Side-chain changes in an antibody Fv modeled against an RNase H type-1 domain

The starting design was an antibody Fv posed across the strands and neighboring helices of an RNase H type-1 domain-containing protein. The structures were computed rather than measured, so every effect on binding is a prediction.

Target sequence: MIKVYIDASTKGNPGPSGGGILIIHENKQEQLTVPLSDGSNHQAEFEVFLKTLEILKEKGWVNETILCYSDSKVLVSTIDKNHTNNESFSSLLYEIQQLLAQFHLLILQWIPESKNKGADNLARQALQKQLNP

Starting design: VH: EVQLVESGGGLIQPGGSLRLSCAASGFNIGFQHISWVRQAPGKGLEWVSVILAGDKTYYADSVKGRFTISRDNSKNTLYLQMSSLRAEDTAVYYCARLAVAGSGYWGQGTMVTVSS VL: DIQMTQSPFTLSASVGDRVTITCRASQSISDFLNWYQQKPGKAPKLLIYAAGFLGSGVPSRFSGSESGTDFTLTISSLQPEDFATYYCQQLYSTPWTFGQGTKVEIK

Predicted starting complex, target first:
């Protein structure tokens, strides 16, 4: 069983962005920082989720039961409704859908920001790497 | 607003077939984990079947081989095809979506009565 | 298959009481547990997801906790609208089994 916490951090809106990914697998933590494209803070949340799915697939975990946590209501509600009227998210949603279909069981759940401090800290570290290469 | 509306229930004789529908609105049914759950009169909840985001399907042992879950994205509708019905299949049938954003969505249910 | 053993089956309580309902999973299910409330003639309503998070619009008097394979639903101060049947459900592995239910009745 796998738990994943994700968050993104953006300087400005739009602006440089970094992603934080905290993976808990068999009681072991993996802490990842990932670069994200410049964009809005909402676009950054979608991109970190997409990169998370890519990383989980690369690790060979598509057949696992996975619970993924995000504090982005826009991301979670868009995945939940499987629809967006916002053209800036539509290509990201399509890519996410193609990856989600490859997973046995992955559930994306919303959590309050106060419960996502680990991923938030990693996202801020990732942003600093973007700002100070 | 998210809604799930079941239909197609009724009285059927043992050995008969029936198709239940669950019309979804307020979200697109594709790439969702959606279940059928039933409740016999005066009894608890029993999970029946699920179609997962990748279109894999799973069934309770009590219905495996007799029931088929499917969805039609163009109609935004989930189905449960039931065959070889037995008296113990008598229940209210709900469609239910897993809570993803802290909201769980259940339909109002449709009654299936299997009796000679 | 994962069995969910719910207790008690019936509980009598008064308005204002603290009520505790327990579910035990037959194996580890991580946070993959939901709690539901059902009133007679109505569909179930989500109360708690991922073992401890409140569903949308659910009053803060409801809370969920876990210890190993034991999961607890607590109502801190029972209200008249809380007399209902409560179910747990695991979502870790199919079949996504429910507990047998706990009916909370007026004392």
């Amino acid at each position: 069983m796998i738990k994943v916490y994700i968050d993104a951090s953006t300087k400005g809106n739009p602006g440089p962005s970094g992603g934080g990914i905290l993976i808990i697998h068999e009681n072991k933590q993996e802490q990842l920082t990932v670069p994200l494209s410049d964009g809005s803070n909402h676009q950054a949340e979608f991109e970190v989720f997409l990169k998370t799915l890519e990383i989980l697939k690369e690790k060979g975990w598509v057949n696992e039961t996975i619970l993924c946590y995000s504090d982005s209501k826009v991301l979670v509600s868009t995945i939940d409704k499987n629809h967006t009227n916002n053209e800036s998210f539509s290509s990201l949603l399509y890519e996410i859908q193609q990856l989600l279909a490859q997973f046995h069981l992955l559930i994306l759940q919303w959590i309050p920001e106060s419960k996502n401090k680990g991923a938030d800290n990693l996202a801020r570290q990732a942003l600093q790497k973007q700002l100070n290469p | 607003e998210v809604q799930l509306v079941e239909s197609g229930g009724g009285l059927i004789q043992p050995g008969g077939s029936l198709r239940l529908s669950c019309a979804a609105s307020g979200f697109n049914i594709g790439f969702q984990h959606i279940s059928w759950v039933r409740q016999a009169p005066g009894k608890g909840l029993e999970w029946v079947s699920v179609i997962l985001a990748g279109d894999k399907t799973y069934y309770a042992d009590s219905v495996k081989g007799r029931f088929t879950i499917s969805r039609d994205n163009s109609k935004n509708t989930l189905y449960l095809q039931m065959s070889s019905l037995r008296a113990e299949d008598t229940a209210v049938y709900y469609c239910a979506r897993l809570a993803v954003a802290g909201s769980g969505y259940w339909g109002q249910g449709t009654m299936v009565t299997v009796s000679s | 298959d994962i069995q969910m053993t719910q207790s008690p089956f019936t509980l009598s309580a008064s308005v204002g009481d603290r009520v505790t309902i327990t579910c035990r999973a037959s194996q580890s299910i991580s946070d993959f547990l939901n709690w539901y409330q059902q009133k007679p003639g109505k569909a179930p309503k989500l109360l708690i997801y991922a073992a401890g998070f409140l569903g949308s619009g659910v009053p803060s008097r409801f809370s969920g906790s876990e210890s190993g394979t034991d999961f607890t639903l607590t109502i801190s101060s029972l209200q008249p609208e809380d007399f209902a049947t409560y179910y747990c459900q695991q979502l870790y592995s199919t079949p996504w089994t429910f507990g047998q239910g706990t009916k909370v009745e007026i004392k």

Residues are numbered sequentially along each chain, without an antibody numbering scheme. The heavy-chain CDR-H1 loop lay against the target's I79 to N82 and a helix carrying Q97 and A101. CDR-H2 met target H104, while CDR-H3 touched target D80 and the strand from I107 to Q109. The light chain covered the target's M1, K3 and the strand from T65 to Y69, and reached I111, P112 and K115. Each step below was made on the working design, meaning the best one up to that point.

Step 1. Heavy-chain H33->N with light-chain Y92->R is worth a look, because the pair was predicted to leave binding about where it was. H33 had packed against target L105 and hydrogen-bonded to the L106 backbone, whereas the smaller asparagine only grazed that strand. In CDR-L3, R92 kept the contact with target M1 and the backbone hydrogen bond to T65, but no longer packed against T65. Neither change was kept.

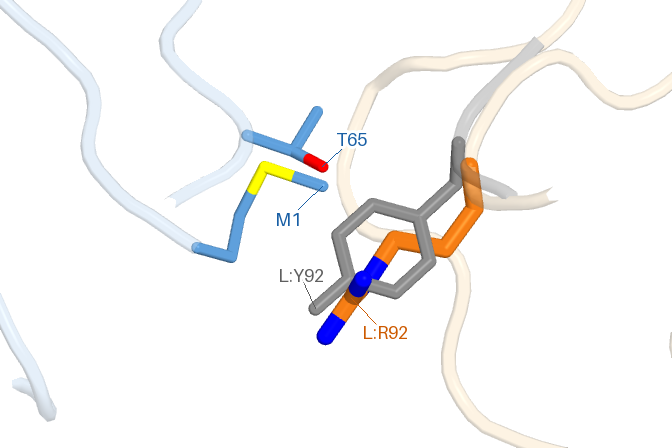
Light-chain Y92->R beside target M1 and T65, with the old side chain gray, the new one orange and target residues blue. These views use one predicted model apiece and draw its polar contacts as dashes; only those that persist from model to model count as bonds in the text.

Step 2. In models of the complex, the light-chain F53->Y variant bound more favorably than the working design. Both rings at this CDR-L2 position rested on target I111, P112 and K115. The added hydroxyl made no identified hydrogen bond, so the contacts did not explain the gain. Y53 was carried forward.

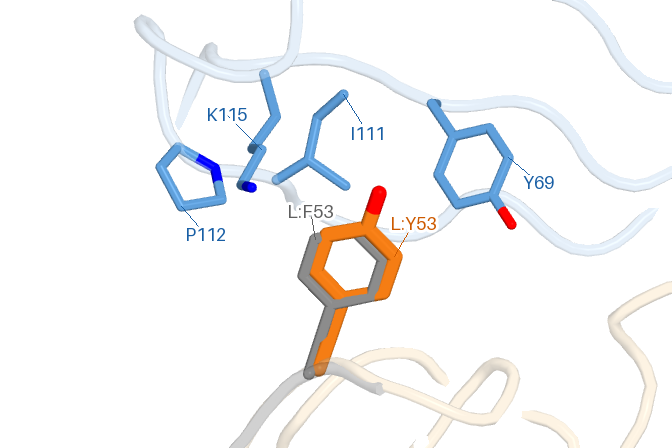
Light-chain F53->Y near target Y69, I111, P112 and K115.

Step 3. Taken together, heavy-chain R97->G and light-chain D31->E appeared to disfavor predicted binding strongly. R97 had formed a salt bridge with target D80 and a hydrogen bond to its backbone, and glycine replaced neither. E31 preserved the salt bridge to target K3 and the hydrogen bond to Y69, losing only the packing against K3. The missing arginine was the likelier cause, though it was not tested alone. Both changes were dropped.

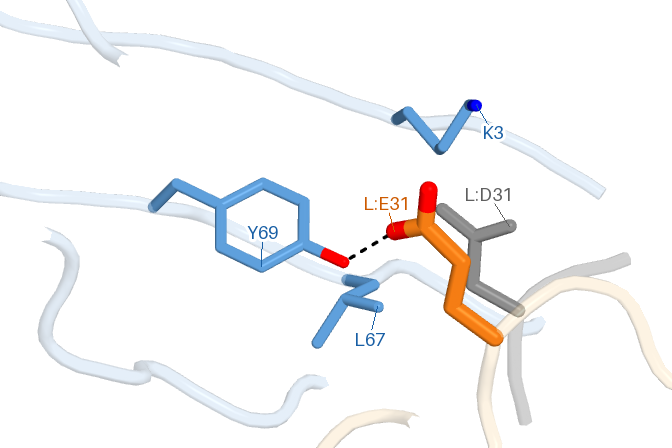
Light-chain D31->E near target K3, L67 and Y69.

Step 4. Heavy-chain V100->S was evaluated next, and the result was a tighter predicted binder than the working design. The CDR-H3 valine had packed against target D80. Serine gave up that contact and formed a backbone hydrogen bond with target Q109, while heavy-chain A101 took over the packing on D80. A smaller, polar residue may have let the loop settle more comfortably beside the charged aspartate. S100 was kept.

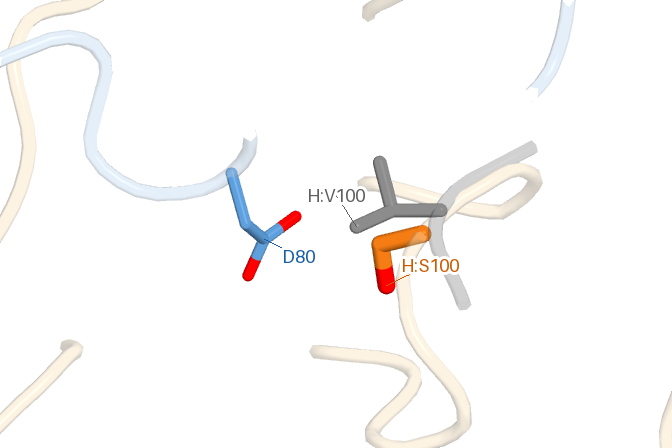
Heavy-chain V100->S beside target D80.

Step 5. Predicted affinity for the heavy-chain G54->N variant stayed about the same. The CDR-H2 glycine had scarcely reached target A101, whereas asparagine packed against it and hydrogen-bonded to the backbone of target F103. New contacts need not bring a net gain, perhaps because a polar group must shed water to make them. G54 stayed.

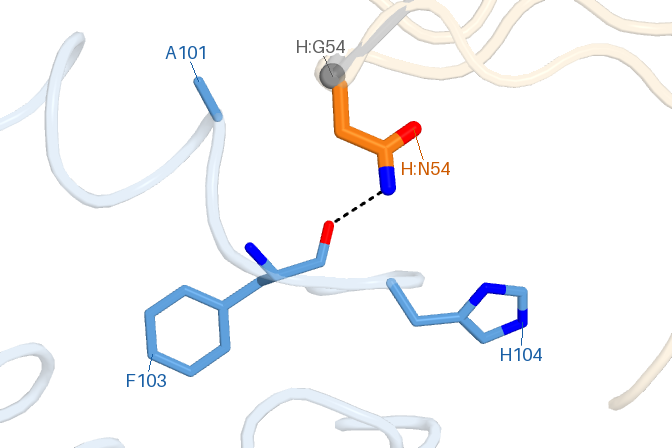
Heavy-chain G54->N near target A101, F103 and H104.

Step 6. The change modeled here was light-chain F32->V, and it appeared to impair binding severely. The CDR-L1 phenylalanine had spanned target T65, I66, L67 and I107, a largely nonpolar patch on the strands. Valine is also hydrophobic, but probably too short to cover that area. The variant could not be placed reliably on the target, leaving its contacts uncertain, and F32 was retained.

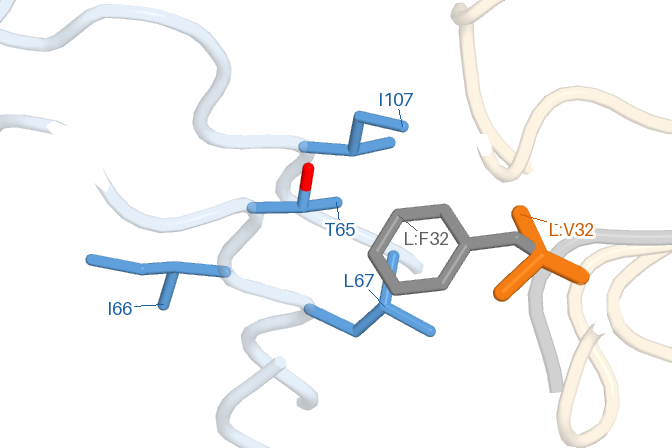
Light-chain F32->V with target T65, I66, L67 and I107.

Step 7. Heavy-chain L52->F with light-chain Y92->G is worth a look, because predicted binding hardly moved. L52 had packed against target H104, and the larger phenylalanine reached L105 as well. G92 lost the tyrosine's packing on target M1 and T65 but kept the backbone hydrogen bond to T65, which needs no side chain. The two effects may have been small or may have canceled. The working design was unchanged.

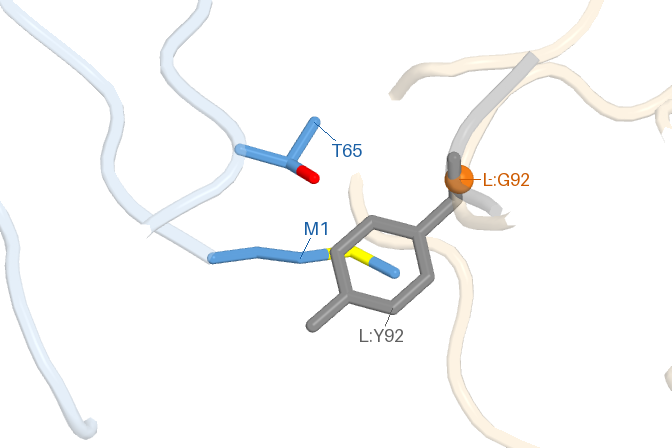
Light-chain Y92->G beside target M1 and T65.

Step 8. In the modeled complex, the heavy-chain F31->V variant bound far less favorably than the working design. The CDR-H1 ring had lain against target N82 and against Q97 and A101 on a helix. Valine presumably could not bridge that loop and helix, although no trustworthy pose emerged to show it. F31 stayed.

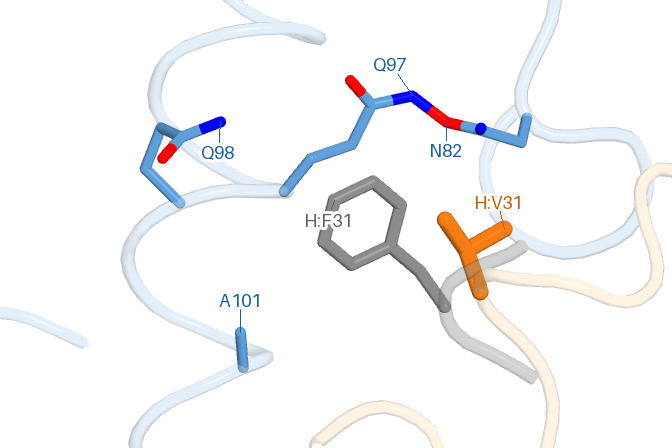
Heavy-chain F31->V near target N82, Q97, Q98 and A101.

Step 9. Taken as a pair, heavy-chain A101->G and light-chain L91->F appeared to favor predicted binding. The alanine's packing on target D80 gave way to a hydrogen bond from the glycine backbone to D80. In CDR-L3, L91 had only brushed target L105, whereas F91 packed against I107. Heavy-chain F31 lost its contact with target N82. A more adaptable loop and better nonpolar coverage could each have helped, so neither change can take sole credit. Both were carried forward.

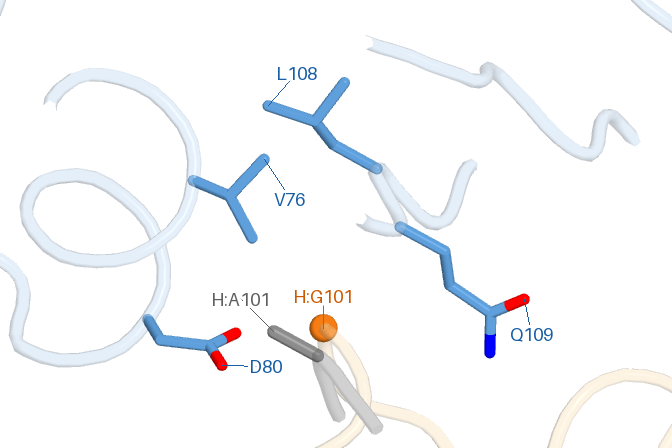
Heavy-chain A101->G near target V76, D80, L108 and Q109.

Step 10. The reversal light-chain Y53->F was evaluated next, and it gave about as tight a predicted binder as the working design. Either ring again packed against target I111, P112 and K115. The advantage of tyrosine in step 2 thus did not reappear in this background, which cautions against assigning the hydroxyl a firm role. Y53 remained.

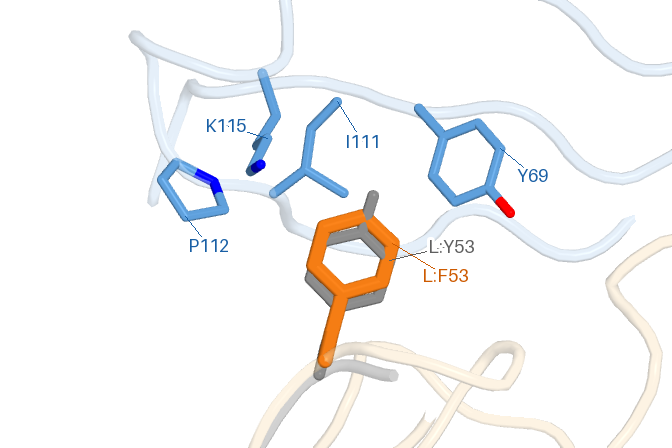
Light-chain Y53->F near target Y69, I111, P112 and K115.

Step 11. Predicted affinity for the light-chain F32->I variant fell sharply. Isoleucine touched target M1 and L67 but lost the ring's contacts with T65, I66 and I107. Light-chain Y92 also stopped packing on target T65, and heavy-chain G101 lost its hydrogen bond to target D80. Together with step 6, this suggested that the patch needed a broad, flat ring, and that a branched hydrophobic group was not enough. F32 was retained.

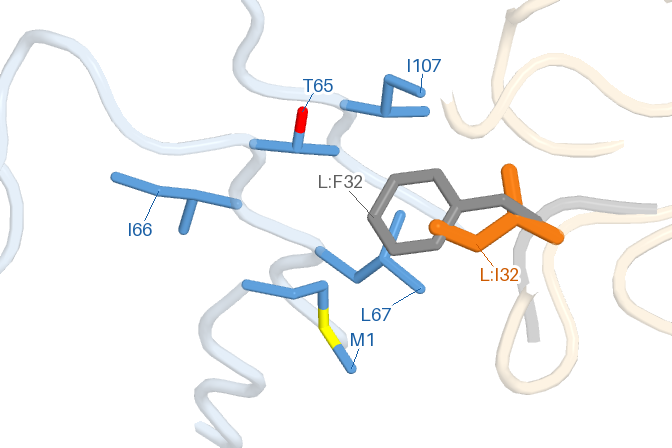
Light-chain F32->I with target M1, T65, I66, L67 and I107.

Step 12. Heavy-chain Y58->A and light-chain Y49->F were modeled together, and they appeared to impair binding. A58 lost the tyrosine's packing on target H104. The framework residue Y49 had packed on target Q109 and hydrogen-bonded to the W110 backbone; phenylalanine, lacking the hydroxyl, lost that bond and packed on L67, I107 and Q109. Hydrogen bonds from heavy-chain S100 and G101 and light-chain D31 also disappeared. Extra packing seemingly did not repay the lost polar contacts, though the two changes could not be separated. Neither was kept.

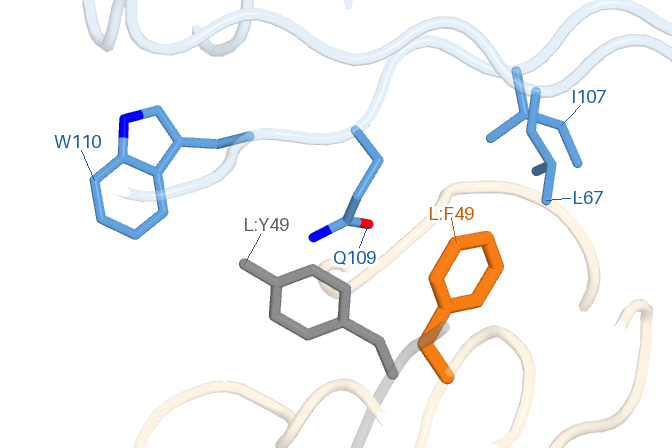
Light-chain Y49->F near target L67, I107, Q109 and W110.

Step 13. Light-chain Y53->D is worth a look, because it was predicted to weaken binding greatly. Aspartate formed a salt bridge with target K115 but abandoned the ring's packing on I111, P112 and K115. Heavy-chain S100 and G101 also lost their backbone hydrogen bonds to the target. Since both aromatic residues had served here, covering this nonpolar surface probably mattered more than pairing with the lysine's charge. Y53 stayed.

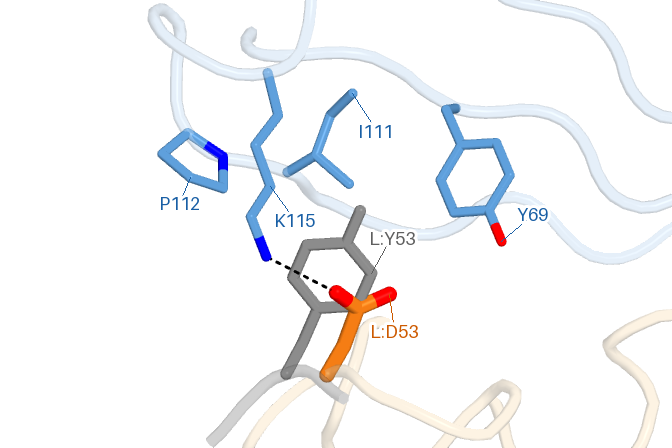
Light-chain Y53->D near target Y69, I111, P112 and K115.

Step 14. In models of the complex, the variant with heavy-chain Q32->R and R97->H bound far less favorably than the working design. Q32 had hydrogen-bonded to the backbone of both target I79 and D80. R32 kept the I79 bond but merely packed against D80. The shorter, usually uncharged H97 hardly reached D80, so the salt bridge vanished, and the CDR-H3 contacts rearranged. As in step 3, a large predicted loss accompanied removal of R97, again with a second change present. Both were dropped.

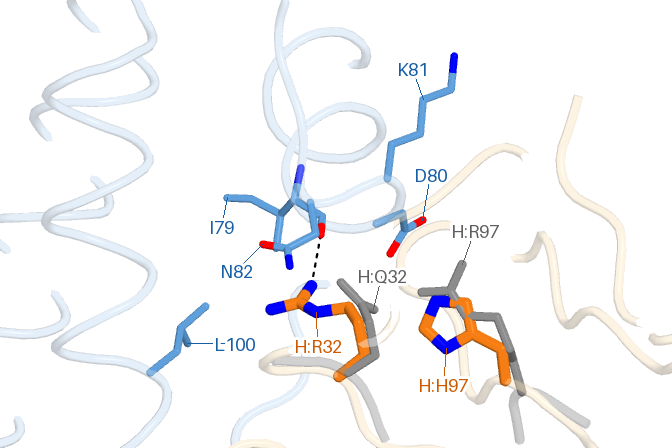
Heavy-chain Q32->R and R97->H near target I79, D80, K81, N82 and L100.

Step 15. Taken on its own, heavy-chain Y58->Q appeared roughly neutral for predicted binding. The CDR-H2 tyrosine had packed against target H104, which glutamine only skimmed. That ring contact therefore seemed dispensable, hinting that light-chain Y49->F had been the costlier change in step 12, although alanine need not behave like glutamine. Y58 remained.

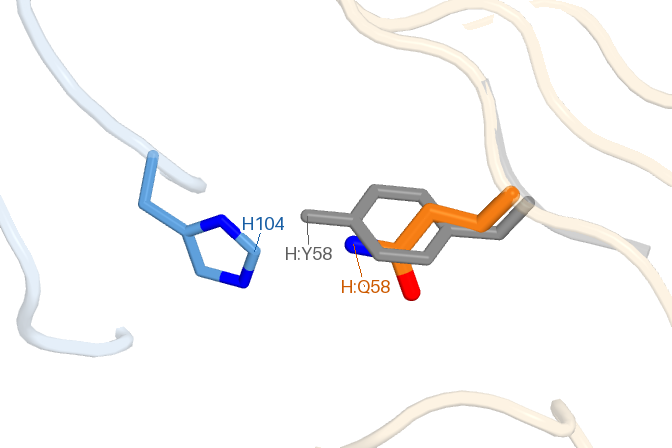
Heavy-chain Y58->Q beside target H104.

Step 16. Heavy-chain Y58->R and light-chain F91->N were evaluated together, and the result was a much looser predicted binder than the working design. Y58 had packed on target H104 and F91 on target I107, but the variant gave no dependable pose from which to read new contacts. A small polar asparagine would be a poor partner for isoleucine, and the added positive charge may also have hurt. Neither change was kept.

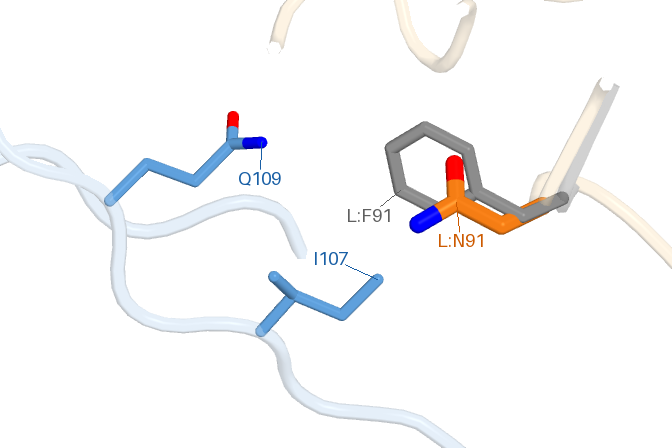
Light-chain F91->N near target I107 and Q109.

Step 17. Predicted affinity for the heavy-chain L52->K variant dropped steeply. Leucine had packed against target H104, whereas lysine made only glancing contact with H104 and L105. Since phenylalanine had been tolerated within the pair in step 7, this position seemed to need nonpolar bulk, and lysine may have brought in a charge with no partner. L52 was retained.

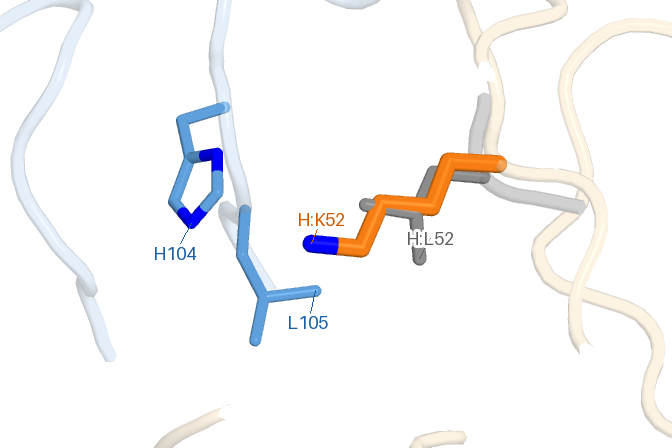
Heavy-chain L52->K beside target H104 and L105.

The best design overall was the one reached in step 9, carrying heavy-chain V100->S and A101->G and light-chain F53->Y and L91->F. It was predicted to bind far better than the starting design, and its interface was modeled with confidence.

Final design: VH: EVQLVESGGGLIQPGGSLRLSCAASGFNIGFQHISWVRQAPGKGLEWVSVILAGDKTYYADSVKGRFTISRDNSKNTLYLQMSSLRAEDTAVYYCARLASGGSGYWGQGTMVTVSS VL: DIQMTQSPFTLSASVGDRVTITCRASQSISDFLNWYQQKPGKAPKLLIYAAGYLGSGVPSRFSGSESGTDFTLTISSLQPEDFATYYCQQFYSTPWTFGQGTKVEIK

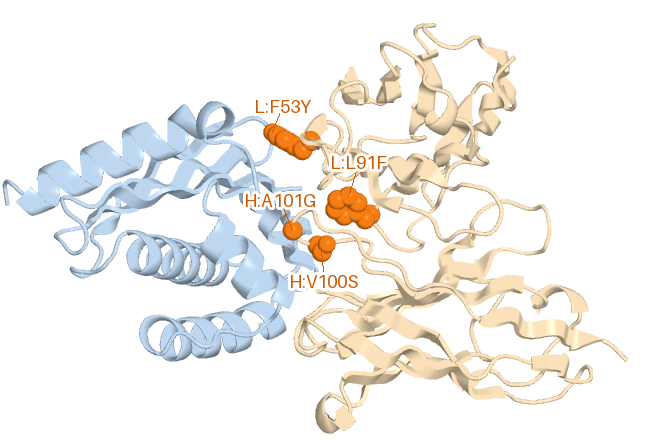
The whole final complex, with the target pale blue, the binder pale orange and side chains that differ from the start as orange spheres.

Against this target, the predictions favor aromatic rings on several surfaces: light-chain F32 over target T65, I66, L67 and I107, heavy-chain F31 against target Q97 and A101, and tyrosine or phenylalanine at light-chain 53 over target I111, P112 and K115. They also favor a nonpolar residue at heavy-chain 52 beside target H104 and, on evidence from paired changes, phenylalanine at light-chain 91 against target I107.

Around target D80, the predictions favor heavy-chain R97 for the salt bridge and Q32 for backbone hydrogen bonds, although neither was changed alone. Small residues at heavy-chain 100 and 101 accompanied backbone hydrogen bonds to target Q109 and D80. Light-chain Y49, bonded to the target W110 backbone, also seems worth preserving. Heavy-chain 54 and 58 tolerated asparagine and glutamine, and heavy-chain 33 and light-chain 92 appeared forgiving in pairs. The changes to avoid, by these predictions, are shrinking heavy-chain F31 or light-chain F32 to branched side chains, leaving target D80 without its salt bridge, and trading nonpolar packing for a charge at heavy-chain 52 or light-chain 53.